# Mutating a helical minibinder against NADH dehydrogenase 1 beta subcomplex subunit 7

A site that mixes aromatic rings, prolines and charged side chains poses a double problem: a binder must cover the nonpolar surfaces without stranding the polar groups between them. Here the site belongs to metazoan NADH dehydrogenase [ubiquinone] 1 beta subcomplex subunit 7, and the binder is a 66-residue minibinder that meets it with two helices and their connecting loop. Every structure and binding effect described is a computational prediction, not a measurement.

Target sequence: MAEKREMKVTAQEMADARIPLNGRDYCAHLLIPLIKCRKETYYVPWKCKHEKHAWDKCEYDDFMSRVREKQRLQLQEKGHL

Starting binder: MTKEEKLKKLFKDYIKKQEEIEEEFVEFSEKKNPSMSGKEFFALMDKEMEEAFDEFFKKFIKVALE

Modelled complex:
Amino acid sequence: MAEKREMKVTAQEMADARIPLNGRDYCAHLLIPLIKCRKETYYVPWKCKHEKHAWDKCEYDDFMSRVREKQRLQLQEKGHL
Amino acid sequence: MTKEEKLKKLFKDYIKKQEEIEEEFVEFSEKKNPSMSGKEFFALMDKEMEEAFDEFFKKFIKVALE
Repeated sequence: MAEKREMKVTAQEMADARIPLNGRDYCAHLLIPLIKCRKETYYVPWKCKHEKHAWDKCEYDDFMSRVREKQRLQLQEKGHL
Repeated sequence: MTKEEKLKKLFKDYIKKQEEIEEEFVEFSEKKNPSMSGKEFFALMDKEMEEAFDEFFKKFIKVALE
């Protein structure tokens, strides 16, 4: 039962920012400022590094959290936990 | 066309290309690929945006050095 993660932005905030459906996950609160920065800078590759790093870290941490939970469940299935 | 006019047109064309890419990915998002994460989705979009910038910048430099 380790599936609870509270969204930090509402569905309305994501829709207002026009986030594509594939980006409407736990990390959407960091994606919004990234998208805003990219639009303001016309997607110039050397801009928005801070925003990109923050979003990338969130996505990585979320992915690793899922990997660790999967490993925990596999150990539980084998009787180690 | 003057050099300035050529450079302005290249930038305008680049902005239009960005809008086209955004529209393409909105349509792709609405059809949903159930196996694609947000990270994968934006990696694909970022690749197309980077290619658009590279193509624009190549043309921009060529005109600027004329």

Each step mutates the parent, meaning the best design so far, and is compared with it. Target residues are marked as such; all others belong to the binder.

## Step 1: F11->M

With F11->M, predicted binding holds steady. Methionine lies against target Y42 from helix 1, as phenylalanine does, suggesting that this contact needs no aromatic ring. The starting design remains the parent.

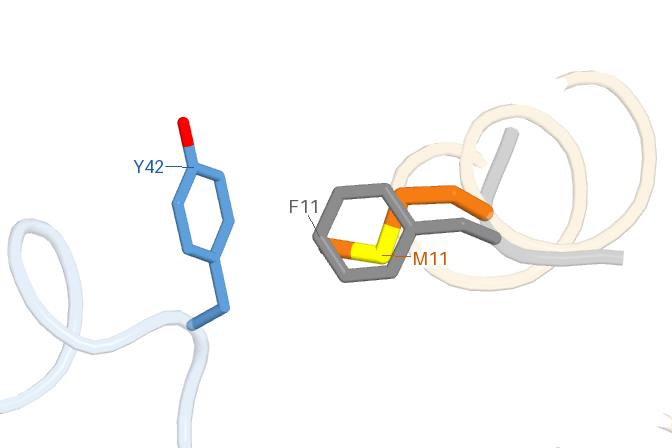
F11->M beside target Y42, with the old side chain in gray, the new one in orange and the target in blue. These views use one predicted model apiece and draw its polar contacts as dashes; some don't hold up in repeat predictions, and the text doesn't count them.

## Step 2: K39->F, F42->T and F53->L

This variant shows a large loss of predicted affinity and is dropped. In the parent's helix 2, K39 grazes target W55, F42 nestles among target P20, L31 and W55, and F53 covers target P45 and W46. The variant cannot be placed reliably. Removing the two packed rings is a plausible cause, although no mutation is isolated.

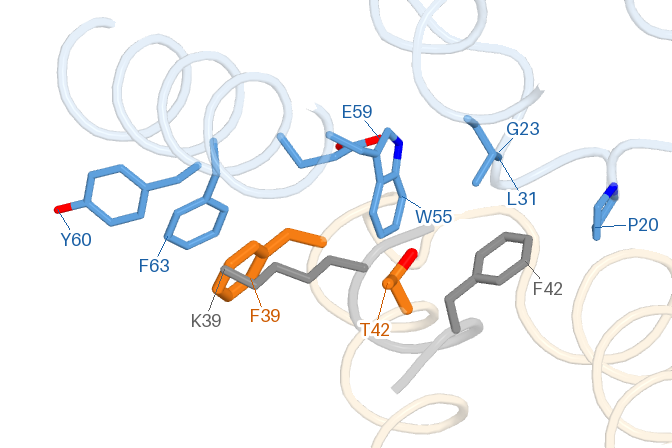
F42->T and K39->F near target P20, L31, W55 and E59.

## Step 3: F11->P and F41->D

Modelled affinity after F11->P and F41->D is reduced, so the parent stands. F11 normally meets target Y42, and F41 meets target P20 and N22; the variant's binding geometry is uncertain. Proline may disrupt helix 1, while aspartate puts a charge where a ring provided packing.

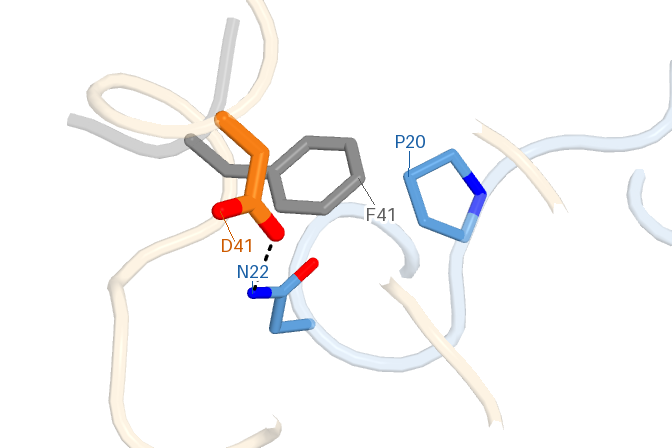
F41->D beside target P20 and N22.

## Step 4: Y14->R and D46->N

Introducing Y14->R and D46->N greatly decreases computed affinity, and neither is kept. In the parent, Y14 hydrogen-bonds to the backbone of target Y42, and D46 forms a salt bridge with target R38. No dependable complex emerges for the variant. Neutral asparagine cannot preserve the ion pair, though the arginine may also contribute to the loss.

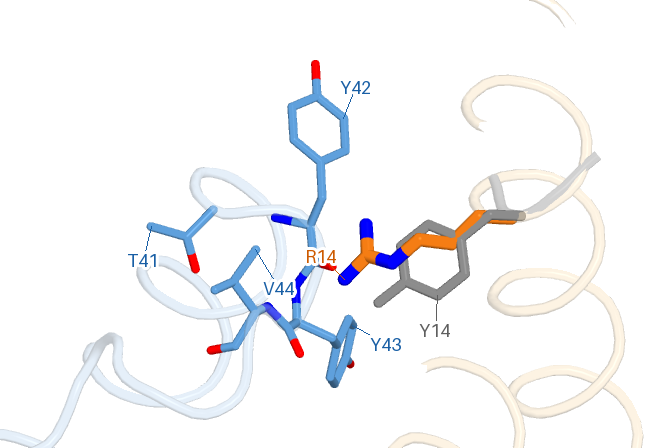
Y14->R laid onto the parent's pose, near target T41, Y42, Y43 and V44.

## Step 5: I15->E and F41->H

Predicted affinity for this variant stays about the same. E15 still rests on target Y42, presumably through its methylene groups. H41 gives up target P20 but lies against target N22 and hydrogen-bonds to it, while S29 loses its own bond to that residue. E22 and F42 add packing with target Y43 and I35, respectively. The changes appear to balance, and the parent is retained.

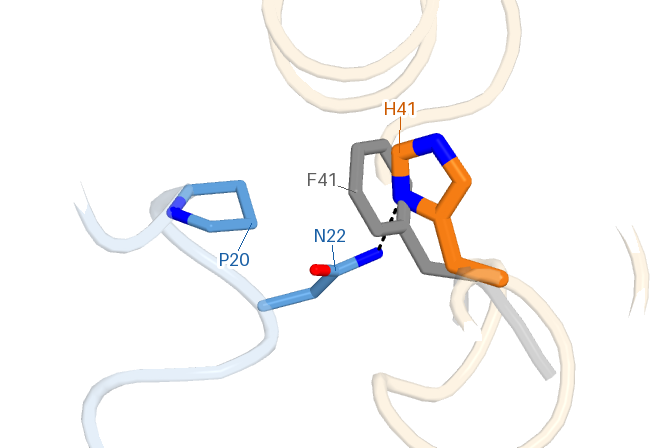
F41->H beside target P20 and N22.

## Step 6: F11->Y

With F11->Y, predicted binding weakens sharply, and the mutation is discarded. It adds only a hydroxyl to the ring that contacts target Y42, yet leaves the binder without a well-defined placement. Since methionine is tolerated, the position may prefer nonpolar side chains, but no modelled contact confirms this.

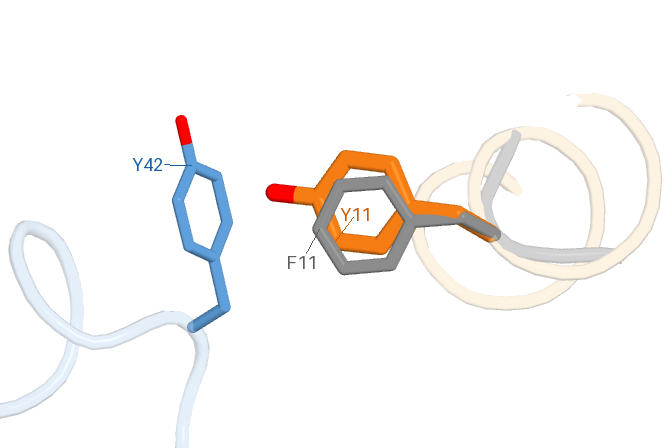
F11->Y laid onto the parent's pose, beside target Y42.

## Step 7: E30->Q, M36->V and F53->L

These mutations bring a large predicted affinity loss and are not carried forward. In the parent, E30 skims target L21, the loop backbone at M36 bonds to target N22, and F53 lies on target P45 and W46. The variant's contacts cannot be assigned with confidence. F53->L also appears in step 2, which makes it a suspect, but beta-branched valine could equally disturb the loop.

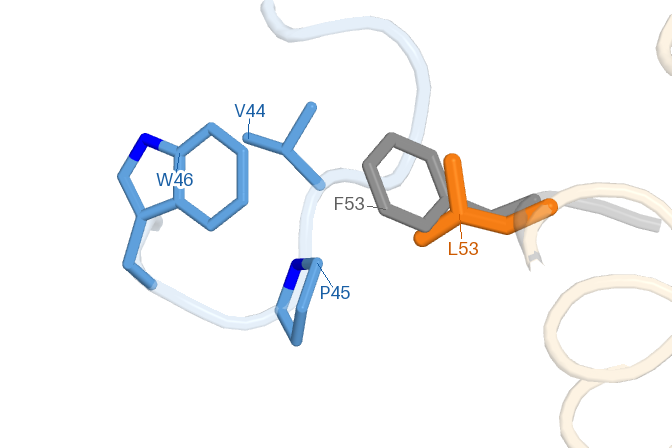
F53->L near target V44, P45 and W46.

## Step 8: Y14->V

Computed affinity after Y14->V is reduced, leaving the parent in place. Valine loses the hydrogen bond to the target Y42 backbone and makes no lasting contact, probably because it is too short. F11 also leaves target Y42, and Q18 and E22 lose their contacts with target Y43. A new E22 salt bridge to target K39 and F42 packing on target I35 evidently do not compensate.

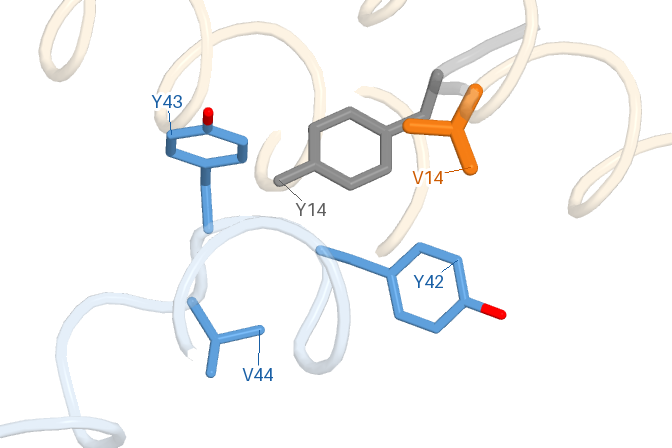
Y14->V near target Y42, Y43 and V44.

## Step 9: S29->W, S37->F and F41->N

Introducing these mutations decreases predicted affinity, and the variant is set aside. All three sit around target N22 in the parent: S29 bonds to it and to the target L21 backbone, loop residue S37 brushes it, and F41 covers it along with target P20. The new arrangement is unresolved; crowding by two large rings and removal of the F41 ring are both possible causes.

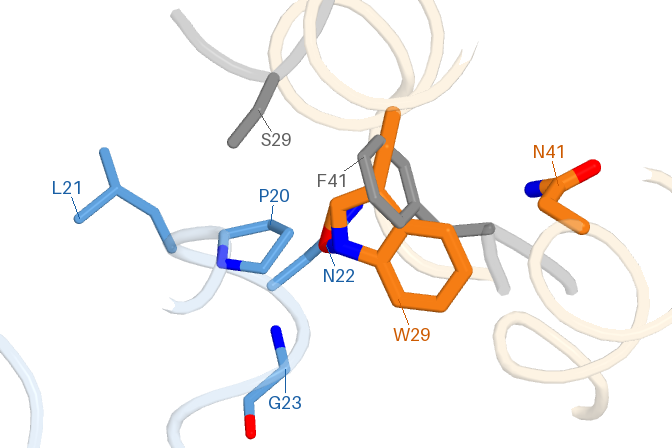
S29->W and F41->N near target P20, L21 and N22.

## Step 10: G38->H

Predicted affinity for the G38->H variant goes far down, so glycine stays. At the start of helix 2, G38 approaches target N22 closely enough for a hydrogen bond between backbones. The variant yields no trustworthy pose, perhaps because an imidazole ring cannot fit in this narrow space.

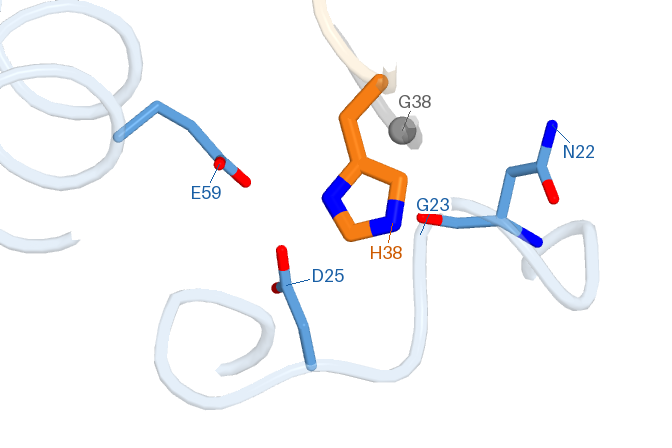
G38->H near target N22, G23, D25 and E59.

## Step 11: Y14->L and S29->N

With Y14->L and S29->N, modelled binding holds steady, and the parent is unchanged. L14 replaces the hydrogen bond to target Y42 with packing, which suggests that it has the reach valine lacks. N29 bonds to target N22 but no longer to target L21. Elsewhere, E22 switches from target Y43 to target K39, and Q18 and F41 lose some packing while F42 and D46 gain some.

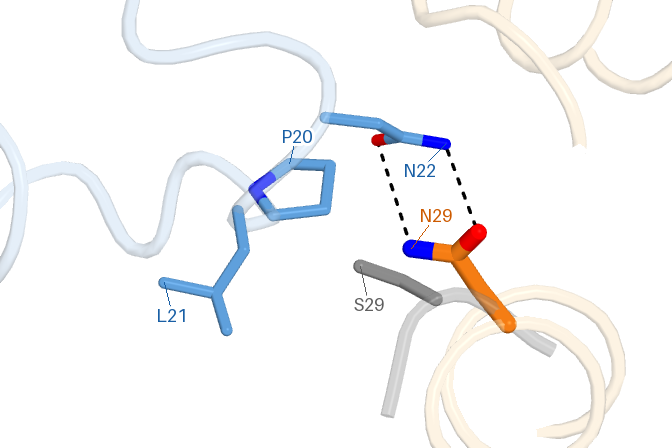
S29->N near target P20, L21 and N22.

## Step 12: E22->H

The E22->H variant shows a predicted affinity gain and becomes the parent. Glutamate hydrogen-bonds to target Y43, whereas histidine bonds to the backbone of target R18. Further along helix 1, E23 gains a salt bridge with target R18, V26 meets target P20, and S29 settles against target L21 while losing its bond to target N22. The benefit probably comes from this broader engagement of the target loop.

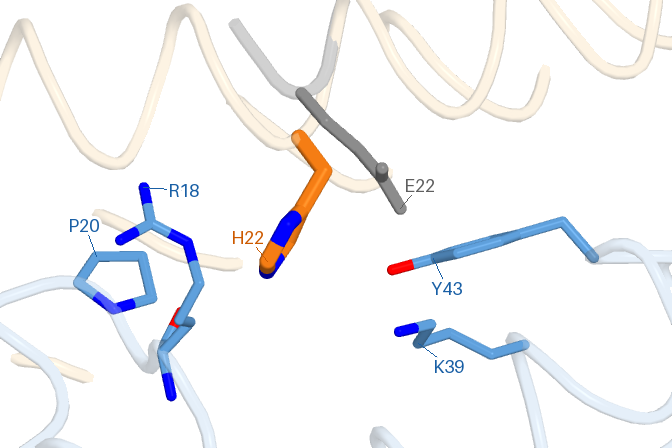
E22->H among target R18, P20, K39 and Y43.

## Step 13: G38->A and K39->L

Expected affinity after G38->A and K39->L is improved, and both join H22 in the parent. A38 trades the backbone bond to target N22 for contact with target W55; a methyl apparently fits where histidine does not. L39 packs against target W55, D56 and E59, which lysine only grazes. Better burial of the tryptophan is a likely explanation, but the two contributions cannot be separated.

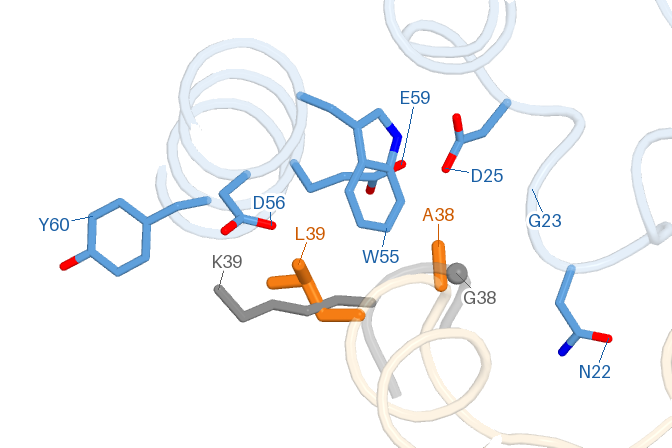
G38->A and K39->L near target N22, W55, D56 and E59.

## Step 14: V26->T, A38->S and F41->D

Introducing these mutations greatly decreases predicted affinity, and none is kept. T26 retains only glancing contact with target P20 and R18. S38 leaves target W55 for target N22 and a hydrogen bond to target E59. D41 exchanges its packing for a bond to target N22, and S29 stops packing on target L21. The new hydrogen bonds seem a poor substitute for the nonpolar contact lost.

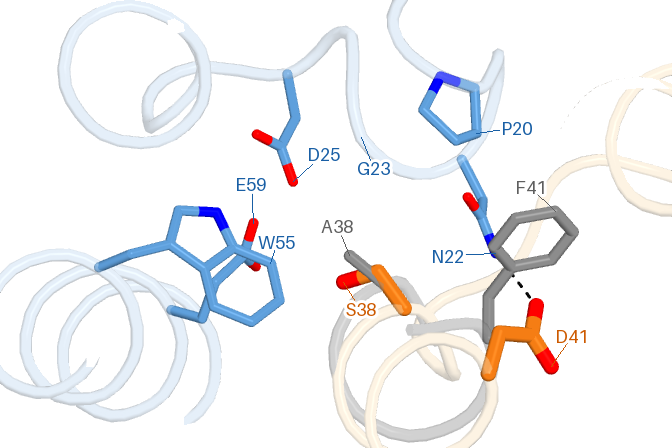
A38->S and F41->D near target P20, N22, W55 and E59.

## Step 15: F41->V

Predicted affinity for the F41->V variant goes down, so phenylalanine is retained. Valine still touches target N22 but no longer reaches target P20. Histidine also loses that proline contact in step 5 without a net penalty, so its flat ring or added hydrogen bond may offer compensation that valine cannot.

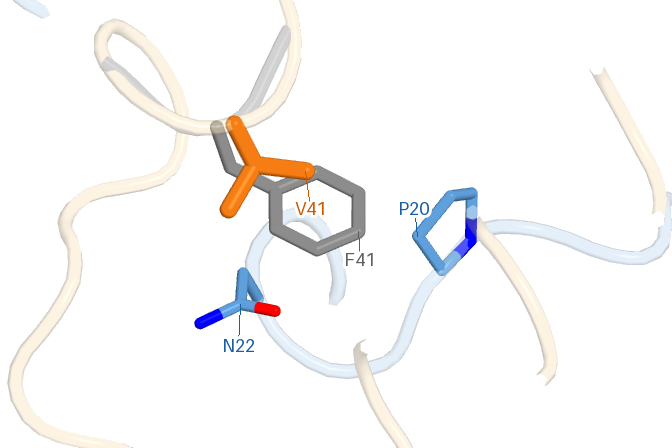
F41->V beside target P20 and N22.

## Step 16: Q18->N, M36->Y and M49->H

With these mutations, predicted binding improves, and all three enter the parent. The shorter N18 keeps contact with target Y43 but loses both packing and a hydrogen bond at target Y42. Y36 preserves the loop's backbone bond to target N22, and H49 in helix 2 lies against target Y43 as methionine does. These contacts do not explain the gain, and no single mutation can be credited.

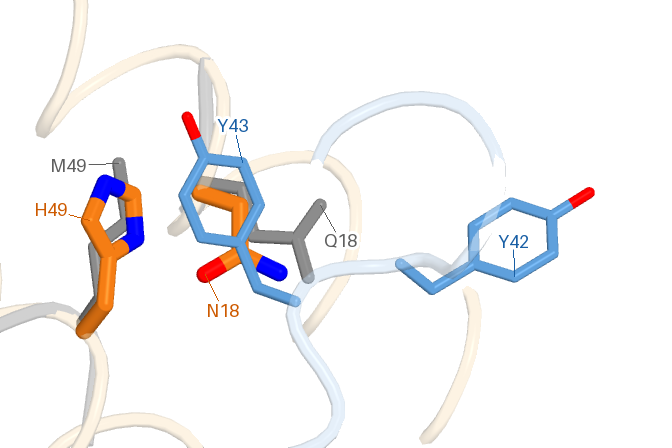
Q18->N and M49->H beside target Y42 and Y43.

## Step 17: E23->K and D46->E

This pair gives a predicted affinity loss and is dropped. K23 breaks the salt bridge with target R18, although E19 forms one in its place. The longer E46 keeps the bridge to target R38, and a bond in the parent from the P34 backbone to target N22 disappears. Charge reversal beside the arginine is a plausible cause, but it is not tested alone.

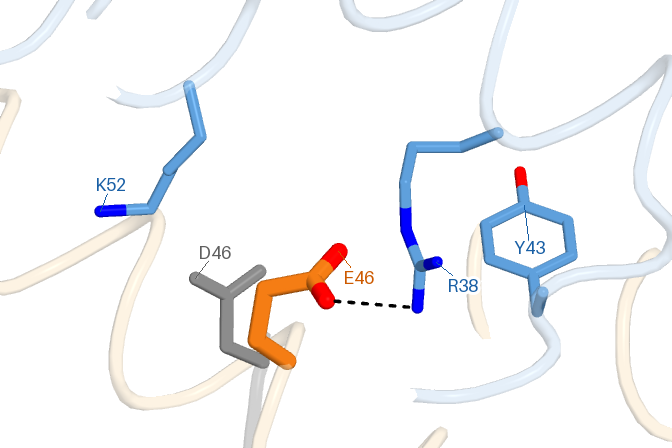
D46->E near target R38, Y43 and K52.

## Step 18: Y14->F and F42->E

Computed affinity after Y14->F and F42->E is greatly reduced, and the parent stands. Lacking the hydroxyl, F14 loses its bond to target Y42 and scarcely contacts it. E42 pairs with target R38 and still meets target W55, but abandons target P20, G23 and L31. V26 gains contact with target R18, while P34 loses target N22 and F53 loses target V44. A carboxylate in a nonpolar pocket is probably costly, and the missing hydroxyl may add to the cost.

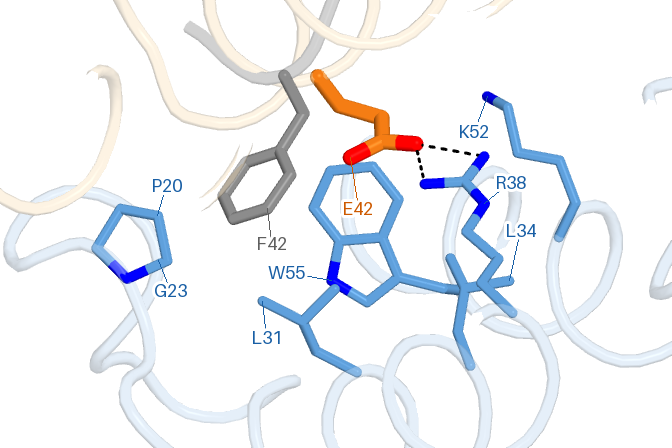
F42->E among target P20, G23, L31, R38 and W55.

## Step 19: V26->M

Introducing V26->M greatly decreases predicted affinity, so valine stays. Methionine still rests on target P20, but H22 loses target I35, P34 loses its bond to target N22, and F53 loses target V44. Such scattered losses suggest that the longer side chain shifts the whole binder.

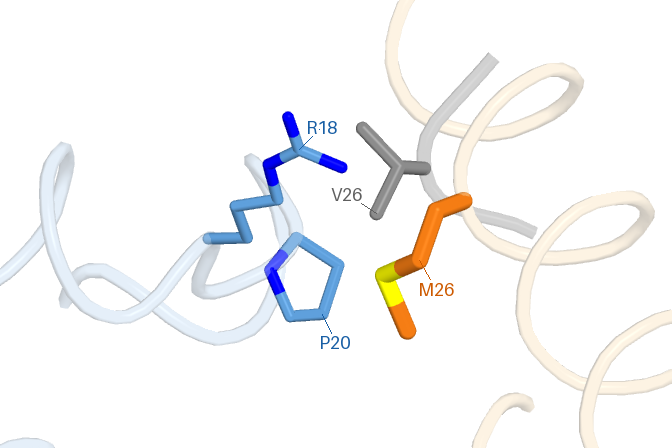
V26->M beside target R18 and P20.

## The resulting design

The best design is the parent from step 16, carrying Q18->N, E22->H, M36->Y, G38->A, K39->L and M49->H. Its predicted binding is far better than that of the starting design, and its interface is modelled with confidence.

Final binder: MTKEEKLKKLFKDYIKKNEEIHEEFVEFSEKKNPSYSALEFFALMDKEHEEAFDEFFKKFIKVALE

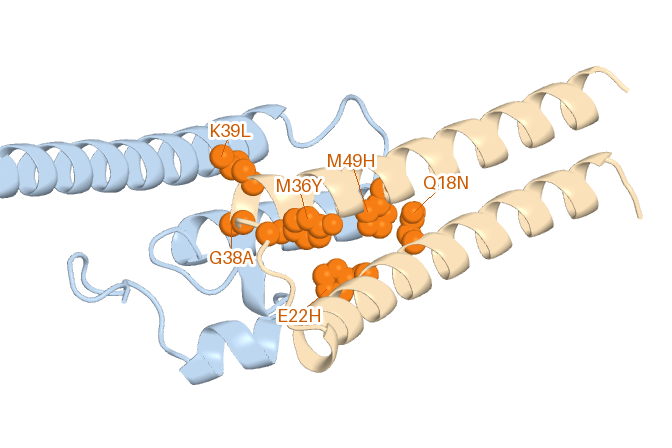
The final complex, with the target in pale blue, the binder in pale orange and the side chains that differ from the start as orange spheres.

## What the target wants from a binder

The predictions favor a nonpolar face on helix 2. Phenylalanine at 42 fills the space between target P20, G23, L31 and W55, a ring at 41 covers target N22, and alanine at 38 with leucine at 39 covers target W55. F53 lies across target V44, P45 and W46, although it is never mutated alone.

On helix 1, they favor phenylalanine or methionine at 11 and a side chain at 14 that holds target Y42, such as tyrosine or possibly leucine. Histidine at 22 engages the target R18 backbone, and compact valine at 26 suits target P20. N18 and H49, favored together with Y36, meet target Y43. The best design also keeps acids at 23 and 46 opposite target R18 and R38, a small hydrogen-bonding residue at 29, and loop backbone bonds to target N22.

Single mutations argue against tyrosine at 11, valine at 14 or 41, methionine at 26 and a bulky side chain at 38. Combined mutations argue, less conclusively, against polar residues at 42, aspartate at 41, leucine at 53 and removal of the acid at 23 or 46. Where a new hydrogen bond or salt bridge comes at the expense of the central nonpolar packing, the predictions generally favor keeping the packing.